Side-chain swaps in a nanobody against a DUF1844 domain-containing protein

Target, a DUF1844 domain-containing protein from an Acidobacteriota bacterium: MDTQDQNGISFASFVLSLATTTAVHFGDIPDPNTGKRGEPDLAAAGHIIELIAMLQEKTRGNLSSPEEKLLDDLLYELRLRFVQAQQGDRRIVEP

Starting nanobody: EVQLVESGGGVVQPGGSLRLSCVASRIGRPVLIMAWYRQTPGNQRDWLATIIGDDSTNYADSVKGRFTVSRDNAKNTVYLQMNSLRPEDTALYYCRDLVRQYWGQGTLVTVSS

Predicted structure:
């Protein structure tokens, strides 16, 4: 049996899928599985941001320059969004 | 400094088509995750569609089959092709960068006979 199953999701697409999941938890877009836009769940959003941060740490020295830049950009922006959401500013979500 | 600018709105008859554009003015970076919304007076903005960096797309049931979102990374532009327009599609249409949390100013679409 071939135990090498390395085909599939690229690192970038995986990290982008995690970032998209935070948008669901922030209440910015609907959950693609239910089609419903839920109440913000900041604990869940924060958990995913920490998963992305853990991935950055565990992959240190093993990423291409574009992959490193992707992680840096995403973590910066997602952490900023998290802080904004903690302040309870619903106007940012609703213009 | 990043700005999103929507364009392509206008007045169209029922059954007509329009193509909206959302241009992100930024230095050398593609839009990673972008969504389209629309708003009628007195109501919250309704989500319509999302496109992410690998061109995966999702649509609200109300527009699925009629609206198509696409992107041109070289122009840092995302499009919303709207076909078979109905009077209930009359709204102010917005694009939103879901990562950087920028909104455009909106472009008005009016569908009337």
């Amino acid at each position: 049996m071939d135990t090498q199953d390395q085909n599939g999701i690229s690192f970038a697409s995986f990290v982008l899928s995690l970032a998209t999941t935070t948008a669901v938890h922030f209440g910015d877009i609907p959950d693609p599985n239910t089609g419903k836009r839920g109440e913000p769940d900041l604990a869940a959003a924060g958990h995913i941001i920490e998963l992305i941060a853990m991935l950055q740490e565990k992959t240190r020295g093993n990423l291409s320059s574009p992959e490193e830049k992707l992680l840096d950009d995403l973590l910066y922006e997602l952490r900023l969004r998290f802080v904004q959401a903690q302040q309870g500013d619903r106007r940012i979500v609703e213009p | 400094e990043v700005q999103l600018v929507e364009s392509g709105g206008g007045v169209v008859q029922p059954g007509g088509s329009l193509r909206l554009s959302c241009v992100a003015s930024r230095i050398g970076r593609p839009v990673l995750i972008m969504a389209w919304y629309r708003q009628t007076p007195g109501n919250q903005r309704d989500w319509l569609a999302t496109i992410i960096g690998d061109d995966s797309t999702n649509y609200a049931d109300s527009v699925k089959g009629r609206f198509t979102v696409s992107r041109d990374n070289a122009k840092n532009t995302v499009y919303l092709q709207m076909n078979s327009l109905r009077p209930e599609d009359t709204a102010l249409y917005y694009c939103r960068d879901l990562v950087r949390q920028y909104w455009g100013q909106g472009t008005l679409v009016t569908v009337s006979s």

The site combines two helical stretches of the target, A12 to A23 and K69 to Q84, with loop residues including D28, I29, P30 and P32. It offers both hydrophobic surface (L16, A19, L74) and charged side chains (D73, E77, R81). Numbering is sequential along each chain and follows no antibody scheme. All structures and binding effects here are model predictions, and experiments might show otherwise. Each round is compared with the template, the best design up to that point.

Round 1. Introduced into the starting design, I33F in CDR1 produces a predicted gain in binding. Binder I33 lies against target A19 and T20, whereas F33 touches A19, L74, E77 and L78. The larger ring probably suits this mostly hydrophobic patch because it can span both helical stretches. The pose also shifts: binder L32 gains contacts with target D73 and E77, including a backbone hydrogen bond to E77, while binder R96 loses its salt bridge to target D28 but moves away from the like-charged R81. The swap is carried forward.

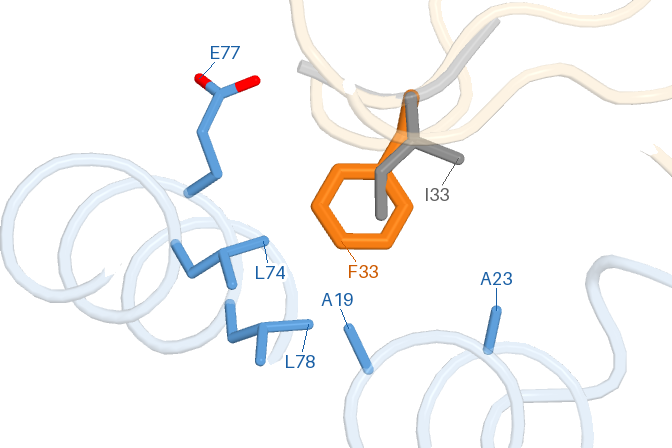
I33F beside target A19, A23, L74, E77 and L78, with the old binder laid onto the new pose, the old side chain gray, the new one orange and target residues blue. Here and below, any dashes link polar atoms that lie close in one sampled model; the text follows the consensus of the predictions, so the two can differ.

Round 2. Assuming the binder acquires T50V in CDR2, the complex is expected to be more stable. Both side chains rest on target I29. Valine has nearly the shape of threonine but replaces the hydroxyl with a methyl group, plausibly a better partner for an aliphatic neighbor. V50 joins the template.

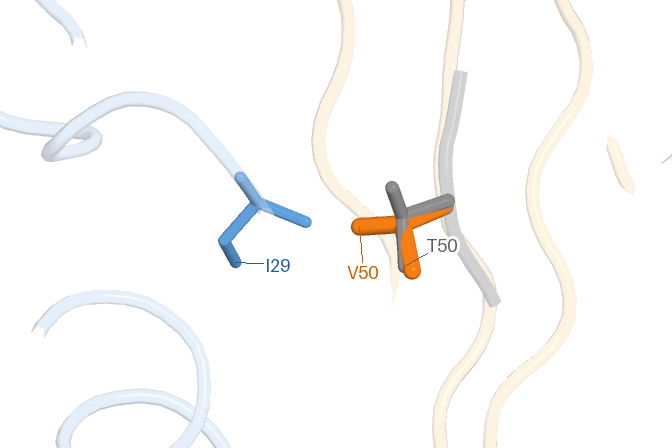
T50V next to target I29.

Round 3. For the D55E+S56A variant, in CDR2, the predicted affinity improves. Binder D55 only grazes target L16, while the longer E55 lies against it, and position 56 keeps its L16 contact as alanine. An extra methylene and one less hydroxyl may both suit the leucine, but their contributions cannot be separated. Both swaps are kept.

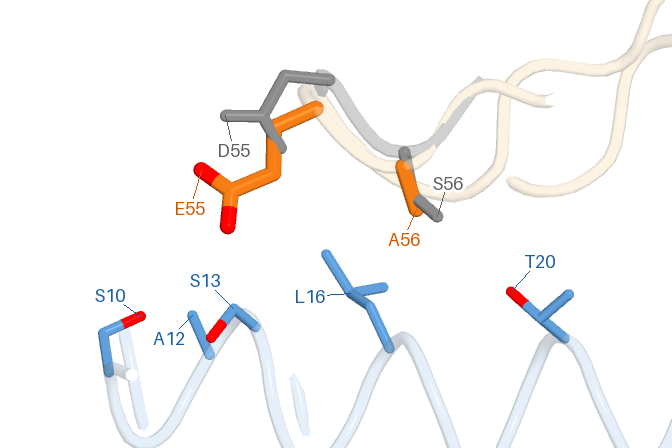
D55E+S56A near target S10, A12, S13, L16 and T20.

Round 4. If I52G goes ahead in CDR2, the template is predicted to be the better binder by far. Binder I52 covers target A19 and T20, and the glycine variant has no reliable bound pose. Removing the side chain presumably leaves this surface uncovered and loosens the loop. I52 stays.

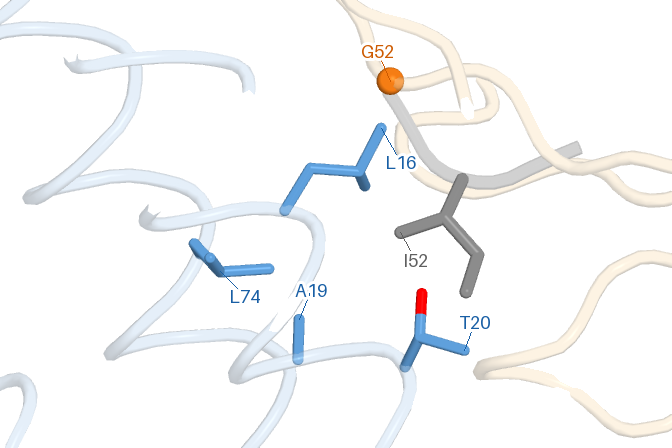
I52G with target L16, A19, T20 and L74.

Round 5. After I52L+L98F, the modelled binder likely binds much more loosely. In the template, I52 contacts target A19 and T20, while L98 in CDR3 rests on target D28 and makes a backbone hydrogen bond to R81. The variant cannot be placed with confidence. Both swaps remain hydrophobic, which suggests a problem of shape at one or both positions. Neither is kept.

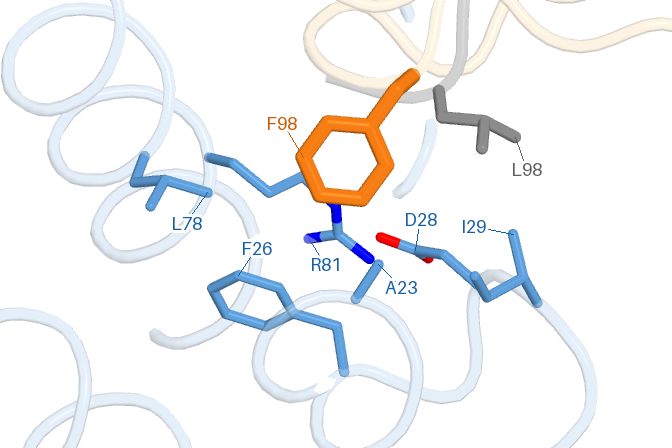
L98F among target A23, F26, D28, I29, L78 and R81.

Round 6. Introduced into the template, R100N in CDR3 produces a predicted loss in binding. Binder R100 forms a salt bridge with target E77 and lies along L80, whereas the short, neutral asparagine holds no lasting contact. The salt bridge from binder R29 to target D72 and the backbone hydrogen bond from binder L32 to E77 also disappear. Both reach and positive charge seem useful here, and R100 is retained.

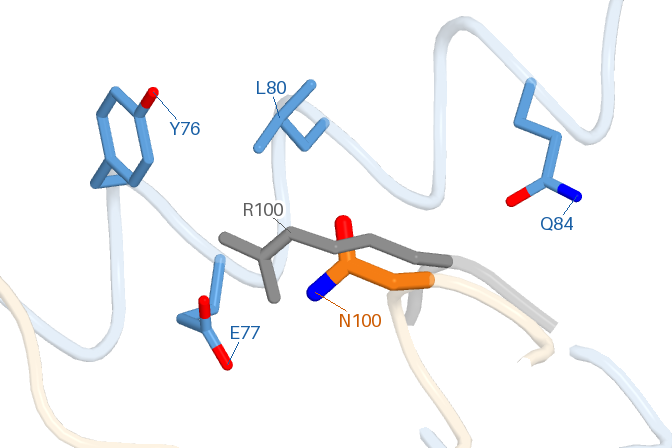
R100N opposite target Y76, E77, L80 and Q84.

Round 7. Assuming the binder acquires F33I+A56S, the complex is expected to be far less stable. Both positions return to their starting residues, and neither keeps a consistent contact: F33 had touched target A19, A23, L74, E77 and L78, and A56 had touched L16. Binder R29 and P30 also lose target D72 and D73, respectively, although binder Y37 gains a hydrogen bond to the target D28 backbone. The result agrees with round 1 without isolating either swap. The template is unchanged.

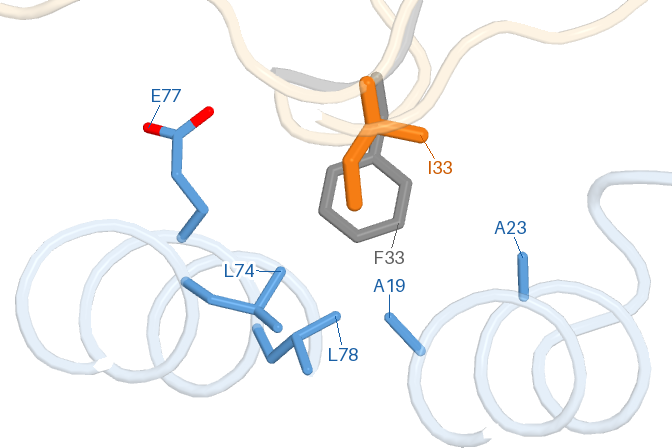
F33I with target A19, A23, L74, E77 and L78.

Round 8. For the E55G+V99P variant, the computed affinity declines sharply. Glycine gives up the contact of binder E55 with target L16. In CDR3, V99 touches target E77, L80 and R81, but proline reaches only E77. The backbone hydrogen bonds from binder L32 to target E77 and binder L98 to target R81 are lost, while the Y37 bond appears again. Both swaps alter backbone flexibility as well as packing, so either could be responsible, and both are dropped.

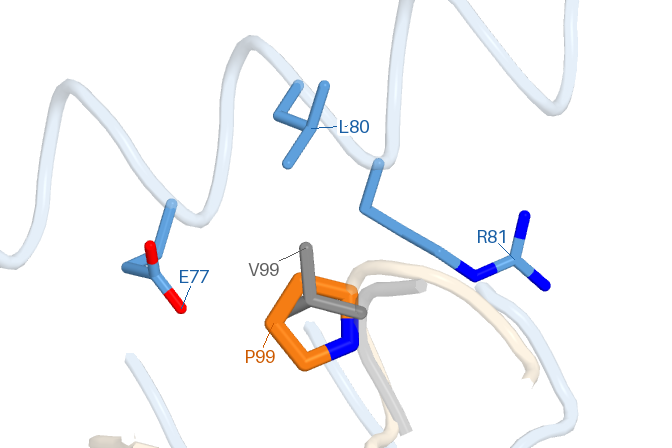
V99P facing target E77, L80 and R81.

Round 9. If V31L+Q101N goes ahead, the template is predicted to be outperformed. Binder position 31, in CDR1, only brushes target E77 with either side chain. In CDR3, Q101 lies against target R81, whereas N101 makes only marginal contact with V93, and binder L98 loses its backbone hydrogen bond to R81. The contacts do not explain the gain, and neither swap can be credited alone. The pair enters the template.

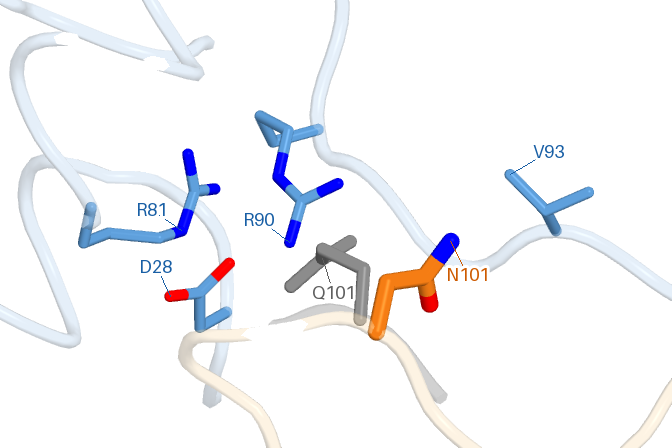
Q101N near target D28, R81, R90 and V93.

Round 10. After I52Y, the modelled binder likely binds far more loosely. Binder I52 now rests on target T20, and tyrosine leaves no dependable pose. The ring may be too bulky for the space against the helix. Together with round 4, this suggests a position that needs a side chain of closely matched size. I52 stays.

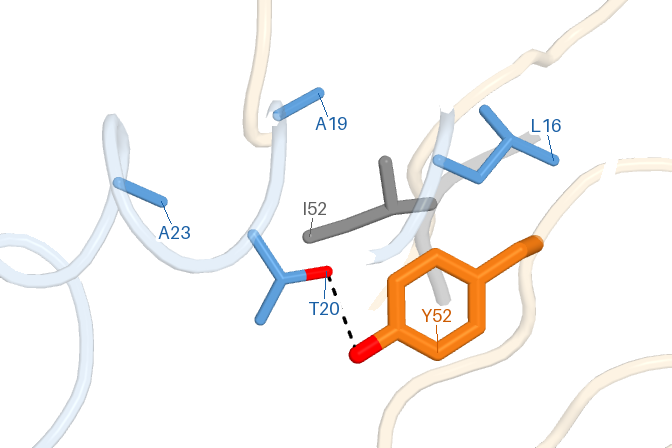
I52Y beside target L16, A19, T20 and A23.

Round 11. Introduced into the template, L32F+F33T produces a large predicted loss in binding. These CDR1 neighbors together cover target A19, A23, D73, L74, E77 and L78, and the variant has no credible pose. Phenylalanine may crowd position 32, and the small, polar threonine may underfill position 33, but the effects are not separable. The pair is discarded.

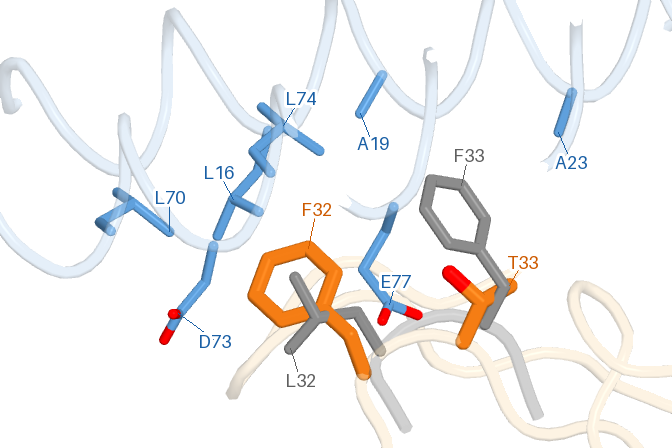
L32F+F33T with target L16, A19, A23, L70, D73, L74 and E77.

Round 12. Assuming the binder acquires N101W, the complex is expected to be much less stable. Binder N101 hardly reaches target V93, while tryptophan lies against both R91 and V93. The added contact does not account for the loss, though a bulky ring may be hard to accommodate beside this target loop. N101 is retained.

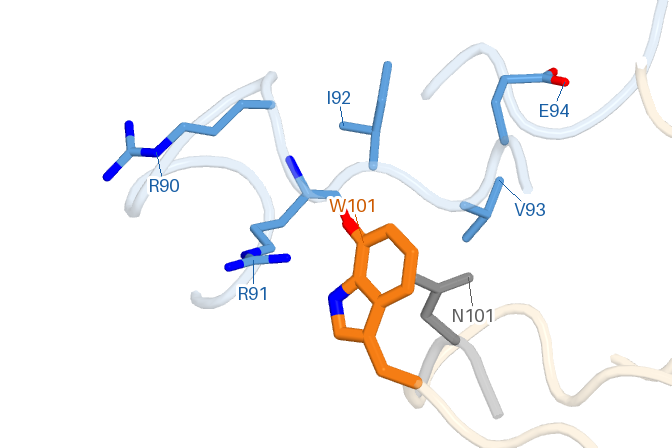
N101W alongside target R90, R91, I92, V93 and E94.

Round 13. For the A56L+N58D variant, in CDR2, the predicted affinity declines steeply. Leucine keeps the contact of A56 with target L16, but neighboring binder E55 loses it, possibly through crowding. D58 adds a negative charge and only skims target P32, against which N58 had rested. Binder Y37 and W103 gain contacts with target D28 and P95, respectively, evidently without compensating. Neither swap is adopted.

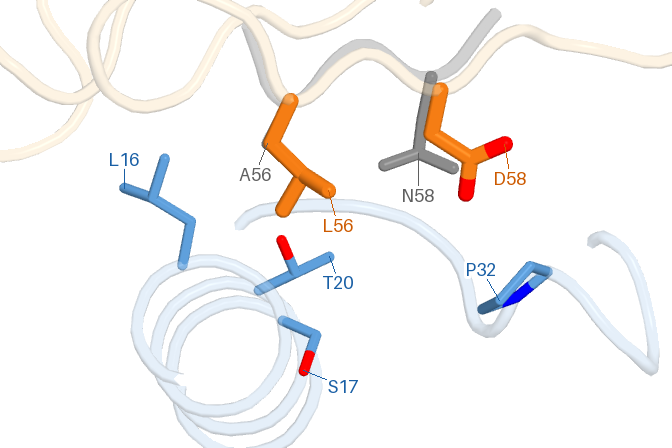
A56L+N58D near target L16, S17, T20 and P32.

Round 14. If L32P+A56V goes ahead, the template is expected to remain much the better binder. Proline still touches target L74 and E77 but loses D73 and, having no amide hydrogen, cannot donate a backbone hydrogen bond to E77. Valine adds target T20 to the L16 contact of A56. Binder R29 gains a salt bridge to target E77, while binder W47 leaves target I29. The missing hydrogen bond is a plausible cause, though the valine may contribute. The template stands.

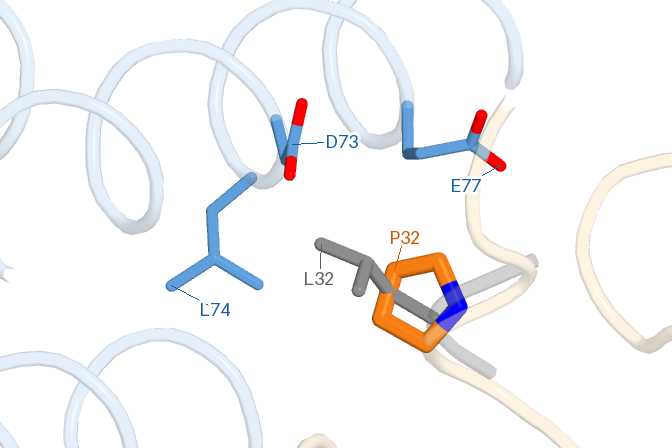
L32P against target D73, L74 and E77.

Round 15. After V99S, the modelled binder likely binds much more weakly. Serine makes hydrogen bonds to the side chain and backbone of target E77 but gives up valine's contacts with L80 and R81. Binder F33, A56 and N58 also lose target A23, L16 and P32, respectively. Nonpolar packing across this helix appears to be worth more than the new hydrogen bonds, so V99 stays.

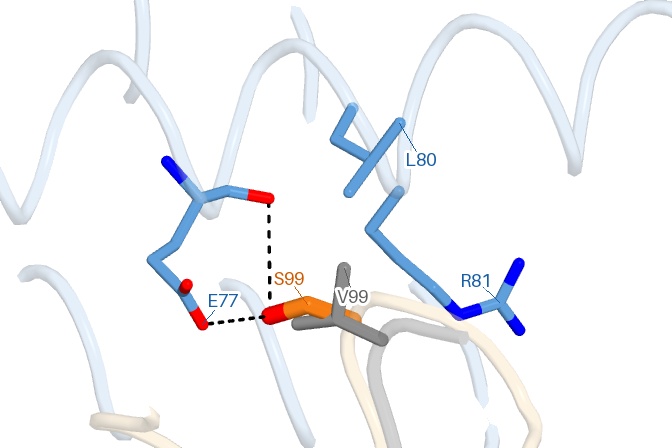
V99S facing target E77, L80 and R81.

Round 16. Introduced into the template, P30L+R100N produces a large predicted loss in binding. In CDR1, binder P30 sits on target D73, whereas leucine only grazes E77. N100 forfeits the salt bridge to target E77 and makes just slight contact with L80 and Q84, and binder F33 loses target A23. R100N was unfavorable alone in round 6. The steeper drop here may implicate P30L too, although the templates differ. Neither swap is kept.

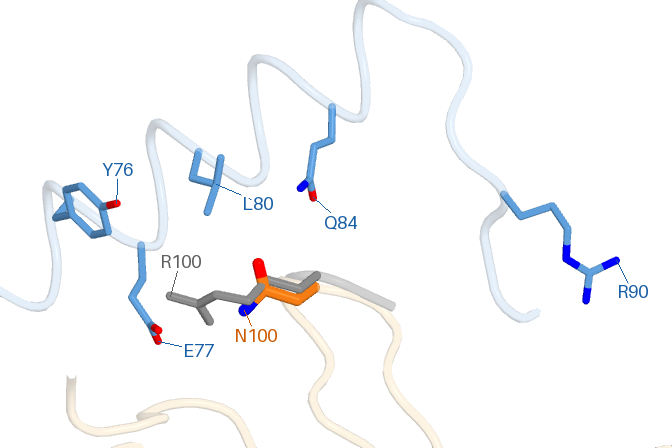
R100N with target Y76, E77, L80, Q84 and R90.

The best design overall is the round 9 template, V31L+I33F+T50V+D55E+S56A+Q101N. It is predicted to bind far better than the starting nanobody, and its interface is modelled with confidence.

Final nanobody: EVQLVESGGGVVQPGGSLRLSCVASRIGRPLLFMAWYRQTPGNQRDWLAVIIGDEATNYADSVKGRFTVSRDNAKNTVYLQMNSLRPEDTALYYCRDLVRNYWGQGTLVTVSS

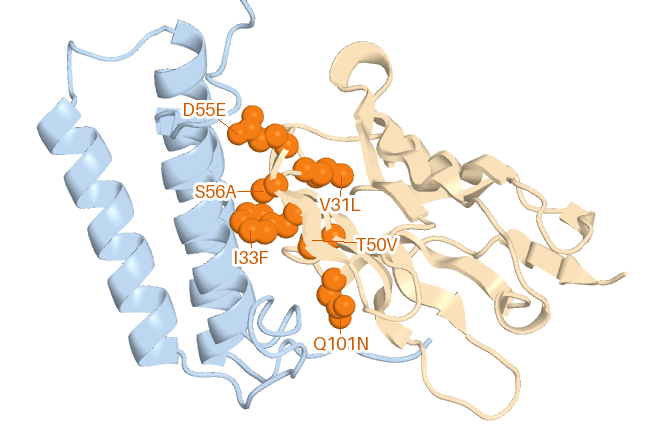
The final complex, with the target pale blue, the binder pale orange and the side chains that differ from the start shown as orange spheres.

Against this target, the predictions favor closely fitted hydrophobic packing supported by salt bridges. In the binder, F33 spans the target patch formed by A19, A23, L74 and L78, with L32 beside it hydrogen bonding through its backbone to target E77. Binder position 52 favors isoleucine against target T20, position 50 valine against target I29, and position 99 valine across target E77, L80 and R81. Position 100 favors a long, positive side chain that reaches target E77, and binder R29 makes a second salt bridge, to target D73. Binder E55 and A56 are favored as a pair at target L16, while binder W47, N58 and L98 cover the target loop from D28 to P32.

The predictions disfavor glycine or tyrosine at binder position 52, serine at 99, asparagine at 100 and tryptophan at 101. Proline at 32 or 99 and larger residues at 56 also accompany losses, though only in paired swaps. An extra contact or hydrogen bond is not by itself a sign of better predicted binding, particularly when it displaces existing packing.